Designing a minibinder against a winged helix-turn-helix protein

The starting design was a three-helix minibinder of 67 residues, modelled against a winged helix-turn-helix domain-containing protein from Pseudomonadota.

The binder began as: GLSREEDAIRYRAAFIARLGVPEIEELLAADVPGLHPDEIAEIARSVLEWLREDGFERLVEAARRLR

The target sequence was: MPNASYQPSMALREHMLNGERVSLLEAMLLFGVQNPNAEFDRIKKDGFLIKSDRVPMAKILRRINEYAVCKPPEQLPIREIQMTEYWISR

In silico complex, binder last:
């Protein structure tokens, strides 16, 4: 197949190889990756180092909002809730 | 004719159309283990409503940013 079709796993990997950080939610919603952790495992098996950090949910949602321009529910303490972001270490 | 950007938009739109609260709940529960299940469900529901309201145009912008 001359690669005319979109491939979510490859798009996610290319994004991360460009130095971008990603959360599980972003991998699913922005790239269409059904199981982001499975893709991270494949990246590791290919010899890359994946690092992670716990960050406020607000950071993740703000990054998503740059693409989709929506606001999360006001009642959620998004500055206190921690989520994980991942990146491929150089 | 369909560009690679348009192909990505179609895939992501179809994927999002099939997403439900349970898929997002499962992902969030794995990432935020201390959050109450009702709060996880509320976030998942809110994200889906947010994406549906923003529709196709938001996906186009997201695809453009990624490539």
């Amino acid at each position: 197949m001359p690669n005319a079709s979109y491939q979510p796993s490859m798009a996610l990997r290319e994004h991360m190889l460009n130095g971008e950080r990603v959360s599980l939610l972003e991998a699913m919603l922005l790239f269409g990756v059904q199981n982001p952790n499975a893709e991270f495992d494949r990246i590791k098996k290919d010899g890359f180092l994946i690092k992670s950090d716990r960050v406020p949910m607000a950071k993740i949602l703000r990054r998503i909002n740059e693409y989709a321009v929506c606001k999360p529910p006001e009642q959620l303490p998004i500055r206190e809730i921690q989520m994980t972001e991942y990146w491929i270490s150089r | 004719g369909l560009s690679r950007e348009e192909d990505a938009i179609r895939y992501r739109a179809a994927f999002i159309a099939r997403l439900g609260v349970p898929e997002i709940e499962e992902l969030l529960a794995a990432d935020v283990p201390g959050l109450h299940p009702d709060e996880i469900a509320e976030i998942a529901r809110s994200v889906l409503e947010w994406l549906r309201e923003d529709g196709f145009e938001r996906l186009v912008e997201a695809a453009r940013r990624l490539r």

Every structure and outcome here was predicted by computer, and none was measured in an experiment.

Let's begin with how it sat. Helix 1 lay against target Y6 and the stretch from M28 to Q34. Helix 2 met target L24 and L25, and its D31 made polar contacts with target R54 and T84. The next loop touched target I81, while helix 3 ran past target L29, C70 and L76. Every mutation I describe was in the binder.

(1) The first variant combined V32N, E39R and I43V. V32 had rested on target I81 and M83 and I43 on L76, while E39 had no steady partner. Predicted binding improved, and all three were kept. N32 hydrogen-bonded to the backbone of target Q82, R39 formed a salt bridge with target E80, and V43 met target M57, P77 and I81. Polar partners probably suited this exposed target loop, though no single mutation could be credited.

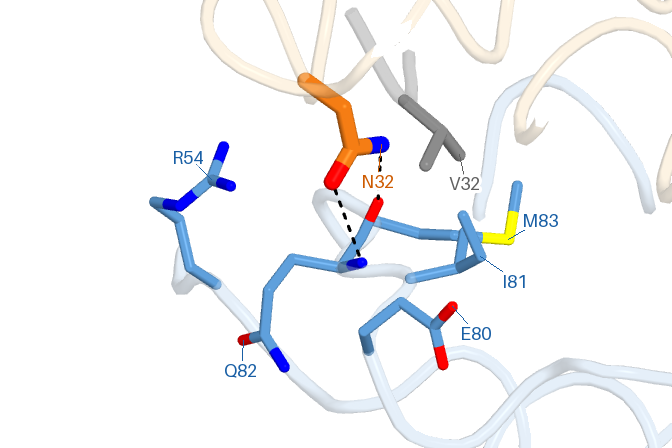
V32N beside target I81, Q82 and M83, with the old side chain gray, the new one orange and target residues blue. The close-ups each come from a single predicted structure, whose polar contacts are dashed; the text follows the consensus of the predictions, so the two can differ.

(2) Next came L27M, R58G and L66V. L27 had touched target L25, R58 had hydrogen-bonded to the backbone of target V69, and L66 had covered target L30 and Y67. This variant was predicted to engage the target less strongly than the best design so far. M27 added target L24, but G58 and V66 lost touch, which probably cost helix 3 some of its grip.

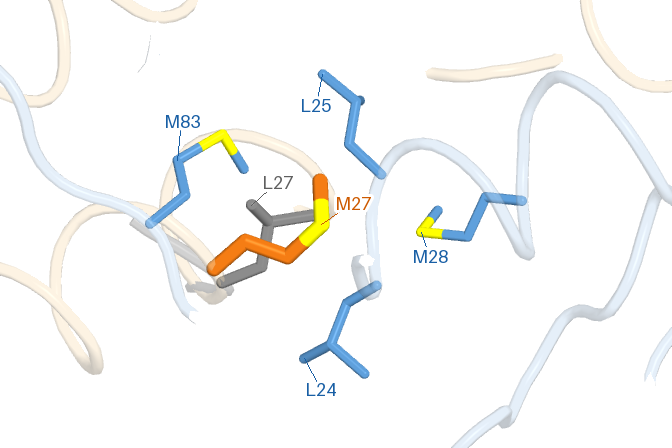
L27M with target L24, L25, M28 and M83.

(3) S3N, V43A and L51F changed a serine grazing target A4, a valine against M57, P77 and I81, and a leucine on L29. Predicted affinity hardly moved, and the mutations were not kept. F51 reached further, to target L30 and I64, while A43 made only glancing contact and N3 had no steady partner. Gains and losses may have cancelled.

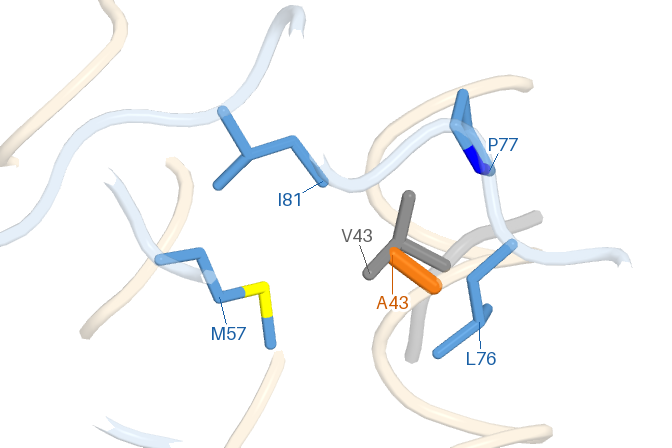
V43A among target M57, L76, P77 and I81.

(4) The binder was then changed by L19Y, L28I, E42Q and S46D. L28 had leaned on target M57 and E42 on P77, while L19 and S46 only brushed the surface. A large predicted loss of binding followed. I28 still met target M57, and Y19 and D46 remained marginal, but both Q42 and the binder's V43 let go of target P77. That may have contributed, though it hardly explained so large a drop.

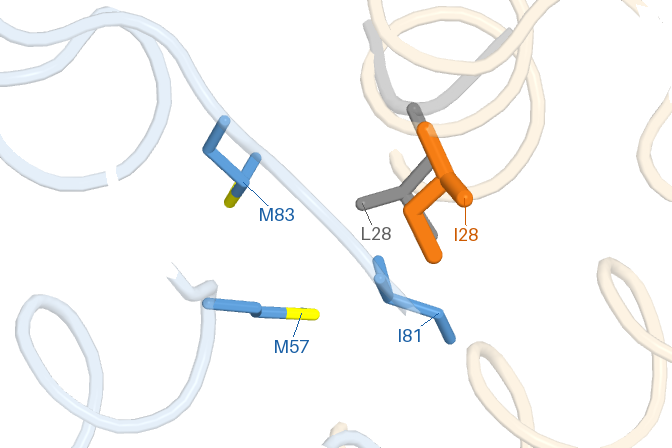
L28I near target M57, I81 and M83.

(5) Now take Y11N, D31Y, N32K and L59F. Y11 had lain against target Y6, P8 and G32, and L59 against L29 and A68. D31 had bonded to target R54 and T84, and N32 to Q82. This variant was predicted to bind far less strongly. No reliable binding arrangement emerged, leaving no new contacts to inspect. Replacing both neighbouring hydrogen-bonding residues was one plausible cause.

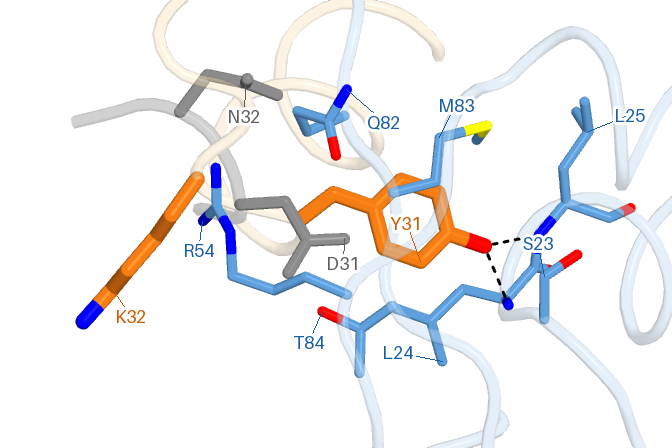
D31Y and N32K with target R54, Q82, M83 and T84.

(6) L28F came alone, at a leucine that touched target M57. Computed affinity moved downward, so the first variant remained the best design so far. The ring kept target M57 and added I81 and M83, yet the extra contact brought no benefit. Perhaps it fitted awkwardly in this design, but the contacts themselves gave no explanation.

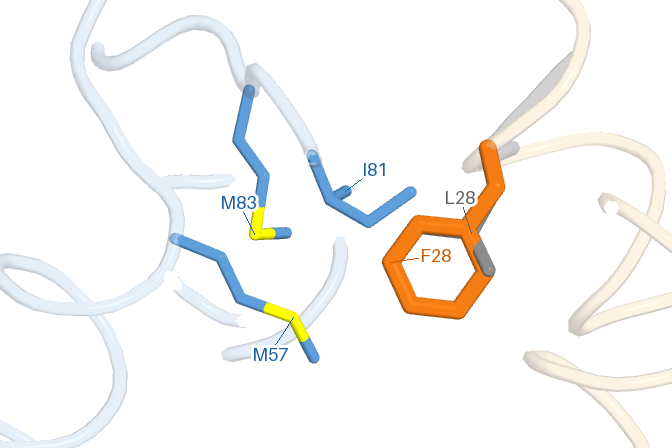
L28F beside target M57, I81 and M83.

(7) Another single mutation, L51I, altered a leucine resting on target L29. Predicted binding was enhanced, and I51 was carried forward. It touched the same target residue, so the contacts did not reveal why. Isoleucine branches closer to the backbone, and that shape may have fitted this hydrophobic spot better.

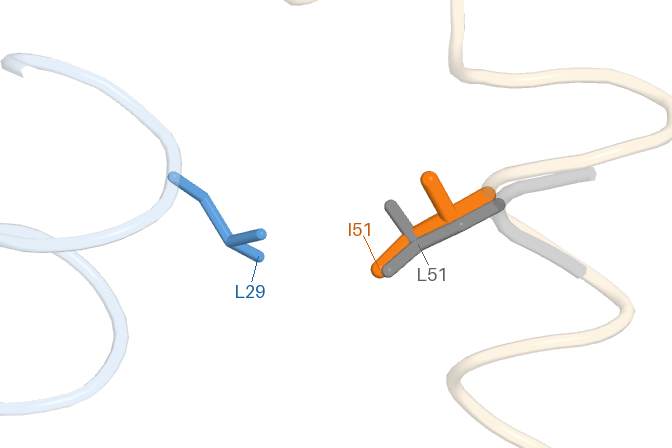
L51I next to target L29.

(8) D7Q, F15V, L28F and G55Y came together. D7 had touched target S5 and Y6, F15 had covered target M28 and G32 through Q34, L28 had met target M57, and G55 had grazed target C70. The variant was predicted to engage more strongly and became the best design so far. Y55 now lay against target L29, A68 and C70 and hydrogen-bonded to the L29 backbone. Q7 and the binder's R4 bonded to the target backbone at Y6 and S5, V15 kept most of the old contacts, and F28 added target M83. Tyrosine filling the space beside a glycine was an attractive explanation, but it was not isolated, and F28 may simply have been carried along.

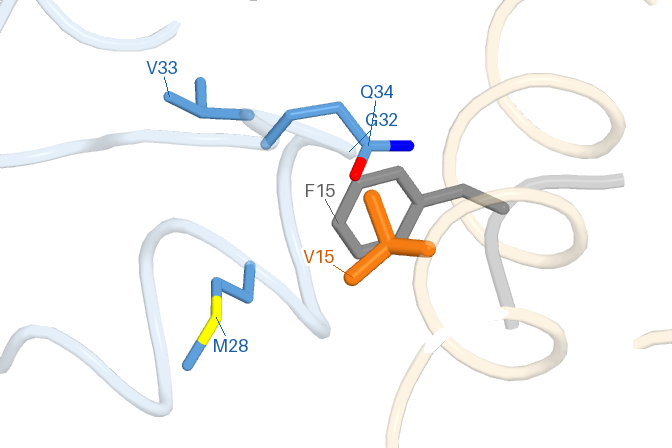
F15V with target M28, G32, V33 and Q34.

(9) Then came R4P, Y11A, R12L and Y55D. R4 and Y11 had held the region around target Y6, R12 had bonded to the backbone of target L29 and L30, and Y55 to that of L29. Predicted affinity fell sharply. P4 touched only target A4, A11 barely reached the surface, L12 made contact without hydrogen bonds, and D55 had no steady partner. Losing backbone bonds and aromatic packing together probably explained the fall.

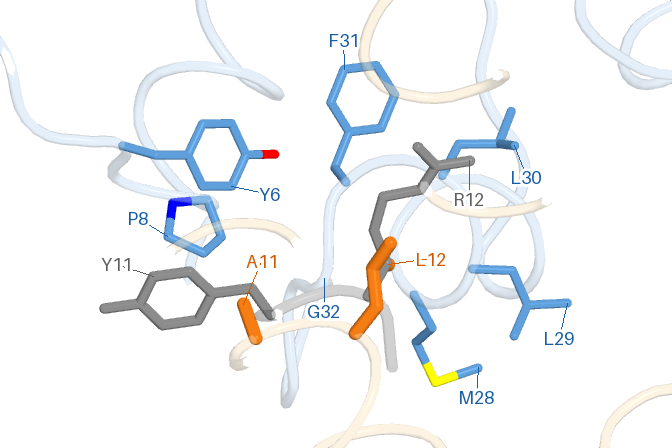
R12L and Y11A near target Y6, P8, L29, L30 and G32.

(10) V15F, W50Y, I51L and Y55G restored three earlier residues and replaced a tryptophan. V15 had touched target M28, G32 and Q34, and I51 and Y55 had shared target L29. W50 had spanned target L61, I64, C70, P72 and P73, bonding to the K71 backbone. Predicted binding was severely impaired. Y50 lost that bond and the reach to target L61 and I64, and G55 scarcely touched anything. F15 and L51 gained no partners. I suspect the changes at 50 and 55, although undoing L51I may also have mattered.

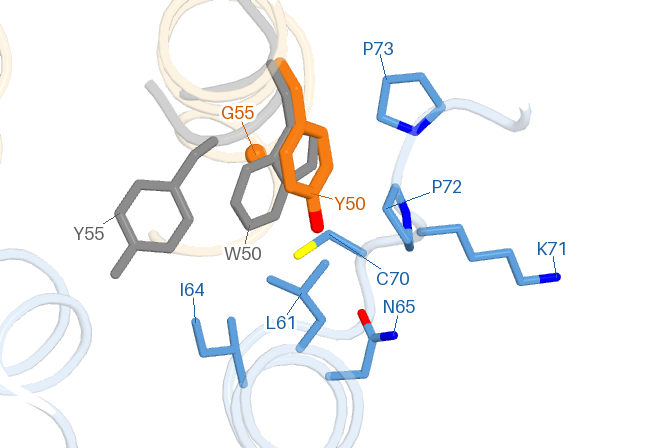
W50Y and Y55G with target L61, I64 and C70 through P73.

(11) Consider A8S, V15A, D31N and R39L. A8 had touched target Y6, and V15 target M28, G32 and Q34. D31 had bonded to both the backbone and side chain of target T84, and R39 had paired with target E80. This variant was expected to bind less strongly. S8 kept its contact, but A15 lost target Q34, N31 lost the T84 backbone bond, and L39 offered no salt bridge. The missing polar contacts were a likely cause.

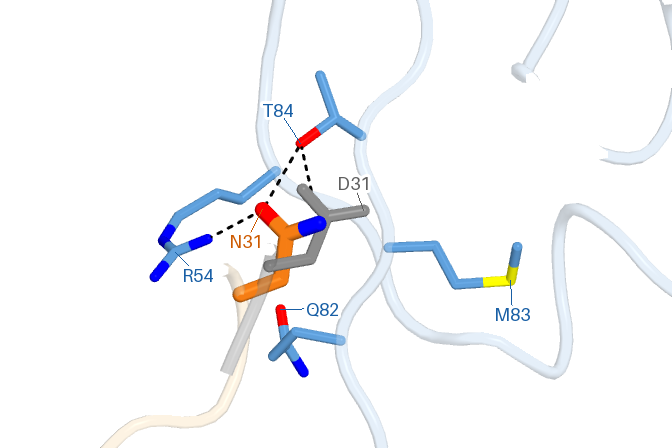
D31N beside target R54, Q82, M83 and T84.

(12) R18M, L27F, F28I and N32K followed. R18 had hydrogen-bonded to target Q34 and N32 to the Q82 backbone, while L27 touched target L24 and F28 met target M57 and M83. Computed affinity dropped steeply, and the binder could not be placed with confidence. N32K had also appeared in variant 5, suggesting that lysine suited this loop poorly, though it never came alone.

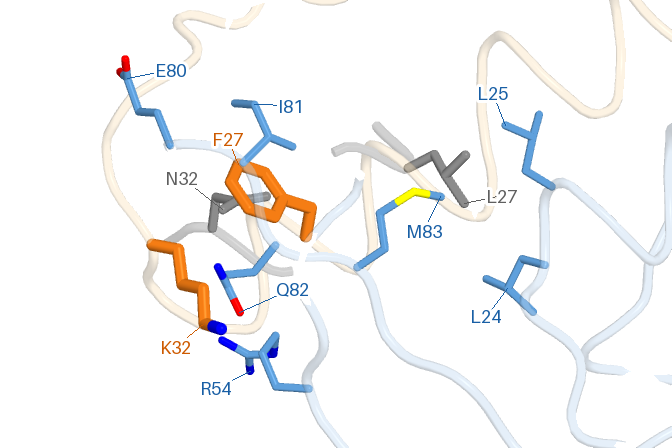
N32K and L27F laid onto the earlier design's pose, near target L24, L25, I81 and Q82.

(13) The binder next received Q7F, Y11N, A14N and N32H. Q7 and N32 had bonded to the target backbone at Y6 and Q82, Y11 had rested on target Y6 and P8, and A14 had no steady contact. The result was a major loss of predicted binding, with no trustworthy model of the complex. Disturbing two separate parts of the interface may have been too much.

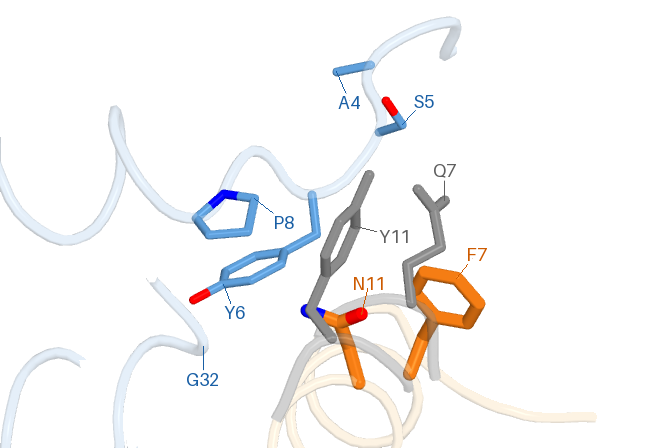
Q7F and Y11N with target S5, Y6, P8 and G32.

(14) D54E lengthened an acidic side chain that only skimmed target C70. The variant was predicted to bind about as strongly as the best design so far, and was not adopted. E54 skimmed the same residue, so keeping the charge at this peripheral position apparently changed little.

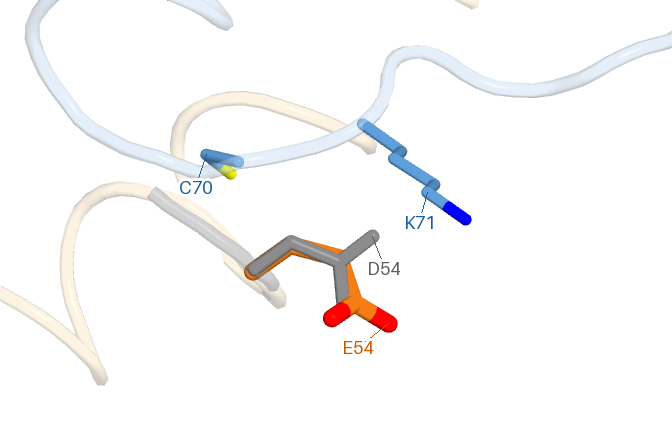
D54E near target C70 and K71.

(15) S46A removed the hydroxyl from a serine just within reach of target L76. Modelled affinity stayed about level, and the serine was retained. A46 settled against target L76, while the binder's N32 lost contact with target I81, perhaps an even trade.

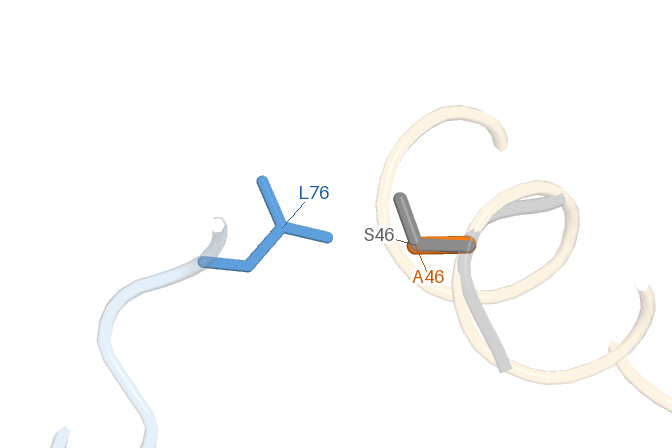
S46A beside target L76.

(16) R12F, D31H and W50M each replaced a residue bonded to the target backbone: R12 at L29 and L30, D31 at T84, and W50 at K71. Predicted binding suffered greatly, and no dependable placement was found. Phenylalanine and methionine side chains cannot donate those hydrogen bonds, which plausibly contributed.

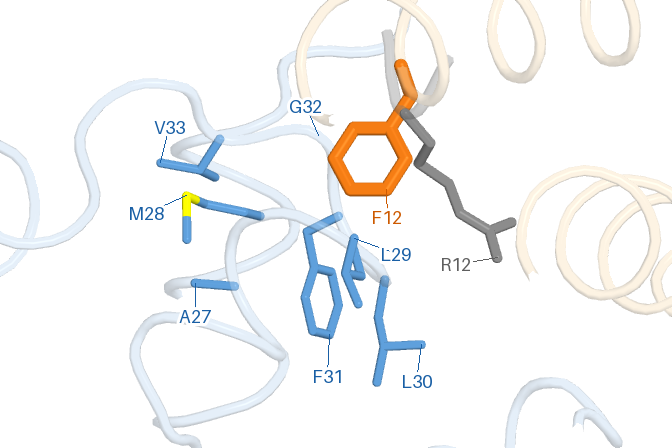
R12F laid onto the earlier design's pose, with target L29, L30, F31 and G32.

(17) Turn now to A8P, V47M, I51L and R58S. A8, V47 and I51 had touched target Y6, L76 and L29 respectively, and R58 had bonded to the backbone of target V69. This variant was predicted to engage far more weakly. M47 added target L25 and M57 and L51 kept its partner, but S58 lost the bond. Although the new proline still touched target Y6, the binder's R4 released target S5 and Y6. Proline may have distorted helix 1, compounding the changes in helix 3.

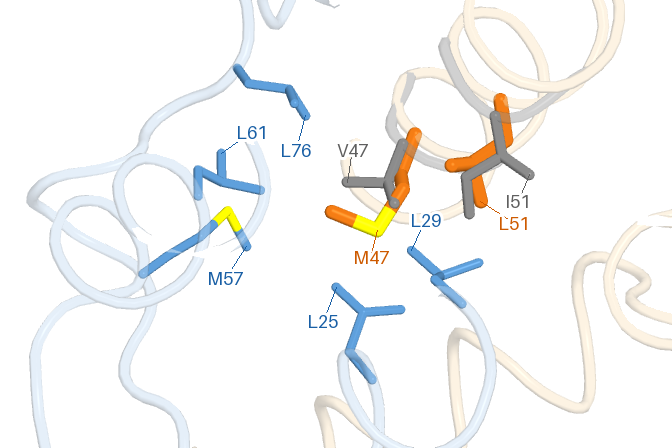
V47M and I51L among target L25, L29, M57, L61 and L76.

(18) L35I and E53G changed a loop leucine that grazed target E80 and I81 and a glutamate with no steady contact. Predicted affinity moved upward, and both were kept. I35 rested on target I81, while G53 stayed out of contact. The binder's R39 gained a bond to the backbone of target P77, and its E42 also met that proline. Better seating along this target loop was a possible reason, though neither mutation was tested alone.

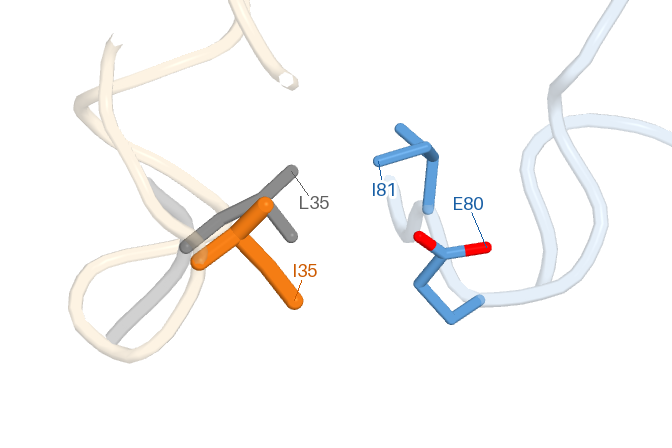
L35I next to target E80 and I81.

(19) The binder was changed by V15E, R18Q and R58K. V15 had covered target M28, G32 and Q34, R18 had touched target Q34, and R58 had bonded to the backbone of target V69. Predicted binding was impaired. E15 kept the same neighbours, Q18 lost contact, and K58 touched target C70 without the V69 bond. Placing a charge against methionine and giving up the arginine contacts may both have hurt.

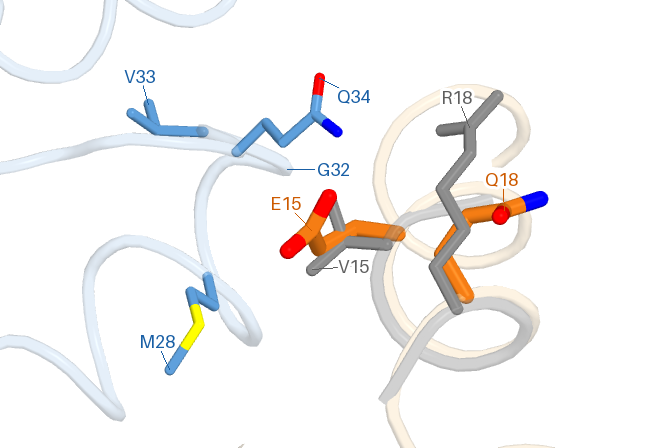
V15E and R18Q with target M28, G32, V33 and Q34.

The best design overall was variant 18, predicted to bind far better than the start, with a confidently modelled interface. It carried D7Q, F15V, L28F, V32N, L35I, E39R, I43V, L51I, E53G and G55Y.

Its sequence was: GLSREEQAIRYRAAVIARLGVPEIEELFAADNPGIHPDRIAEVARSVLEWIRGDYFERLVEAARRLR

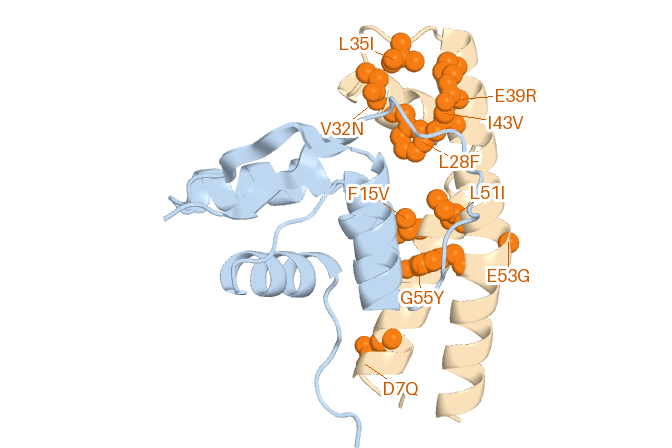
The whole final complex, with the target pale blue, the binder pale orange and side chains that differ from the start as orange spheres.

So what did this target want? The predictions favored hydrophobic packing surrounded by hydrogen bonds to exposed target backbone. On helix 3, that meant isoleucine at 51 against target L29, the only gain traced to a single mutation, flanked by large aromatics able to donate hydrogen bonds, W50 and Y55. Along target P77 to T84, they favored the binder's short polar D31 and N32, branched hydrophobic I35 and V43, and R39 opposite target E80. Binder R4, Q7 and Y11 held the region around target Y6, while arginines at 12 and 58 reached the target backbone around L30 and V69.

The predictions disfavored variants that shrank those aromatics, replaced those arginines, put tyrosine or histidine at 31 or lysine or histidine at 32, or introduced proline into helix 1. Those warnings came from grouped mutations, so each remained an inference. Nor did added bulk reliably help: L28F alone touched more of the target and still lowered predicted affinity.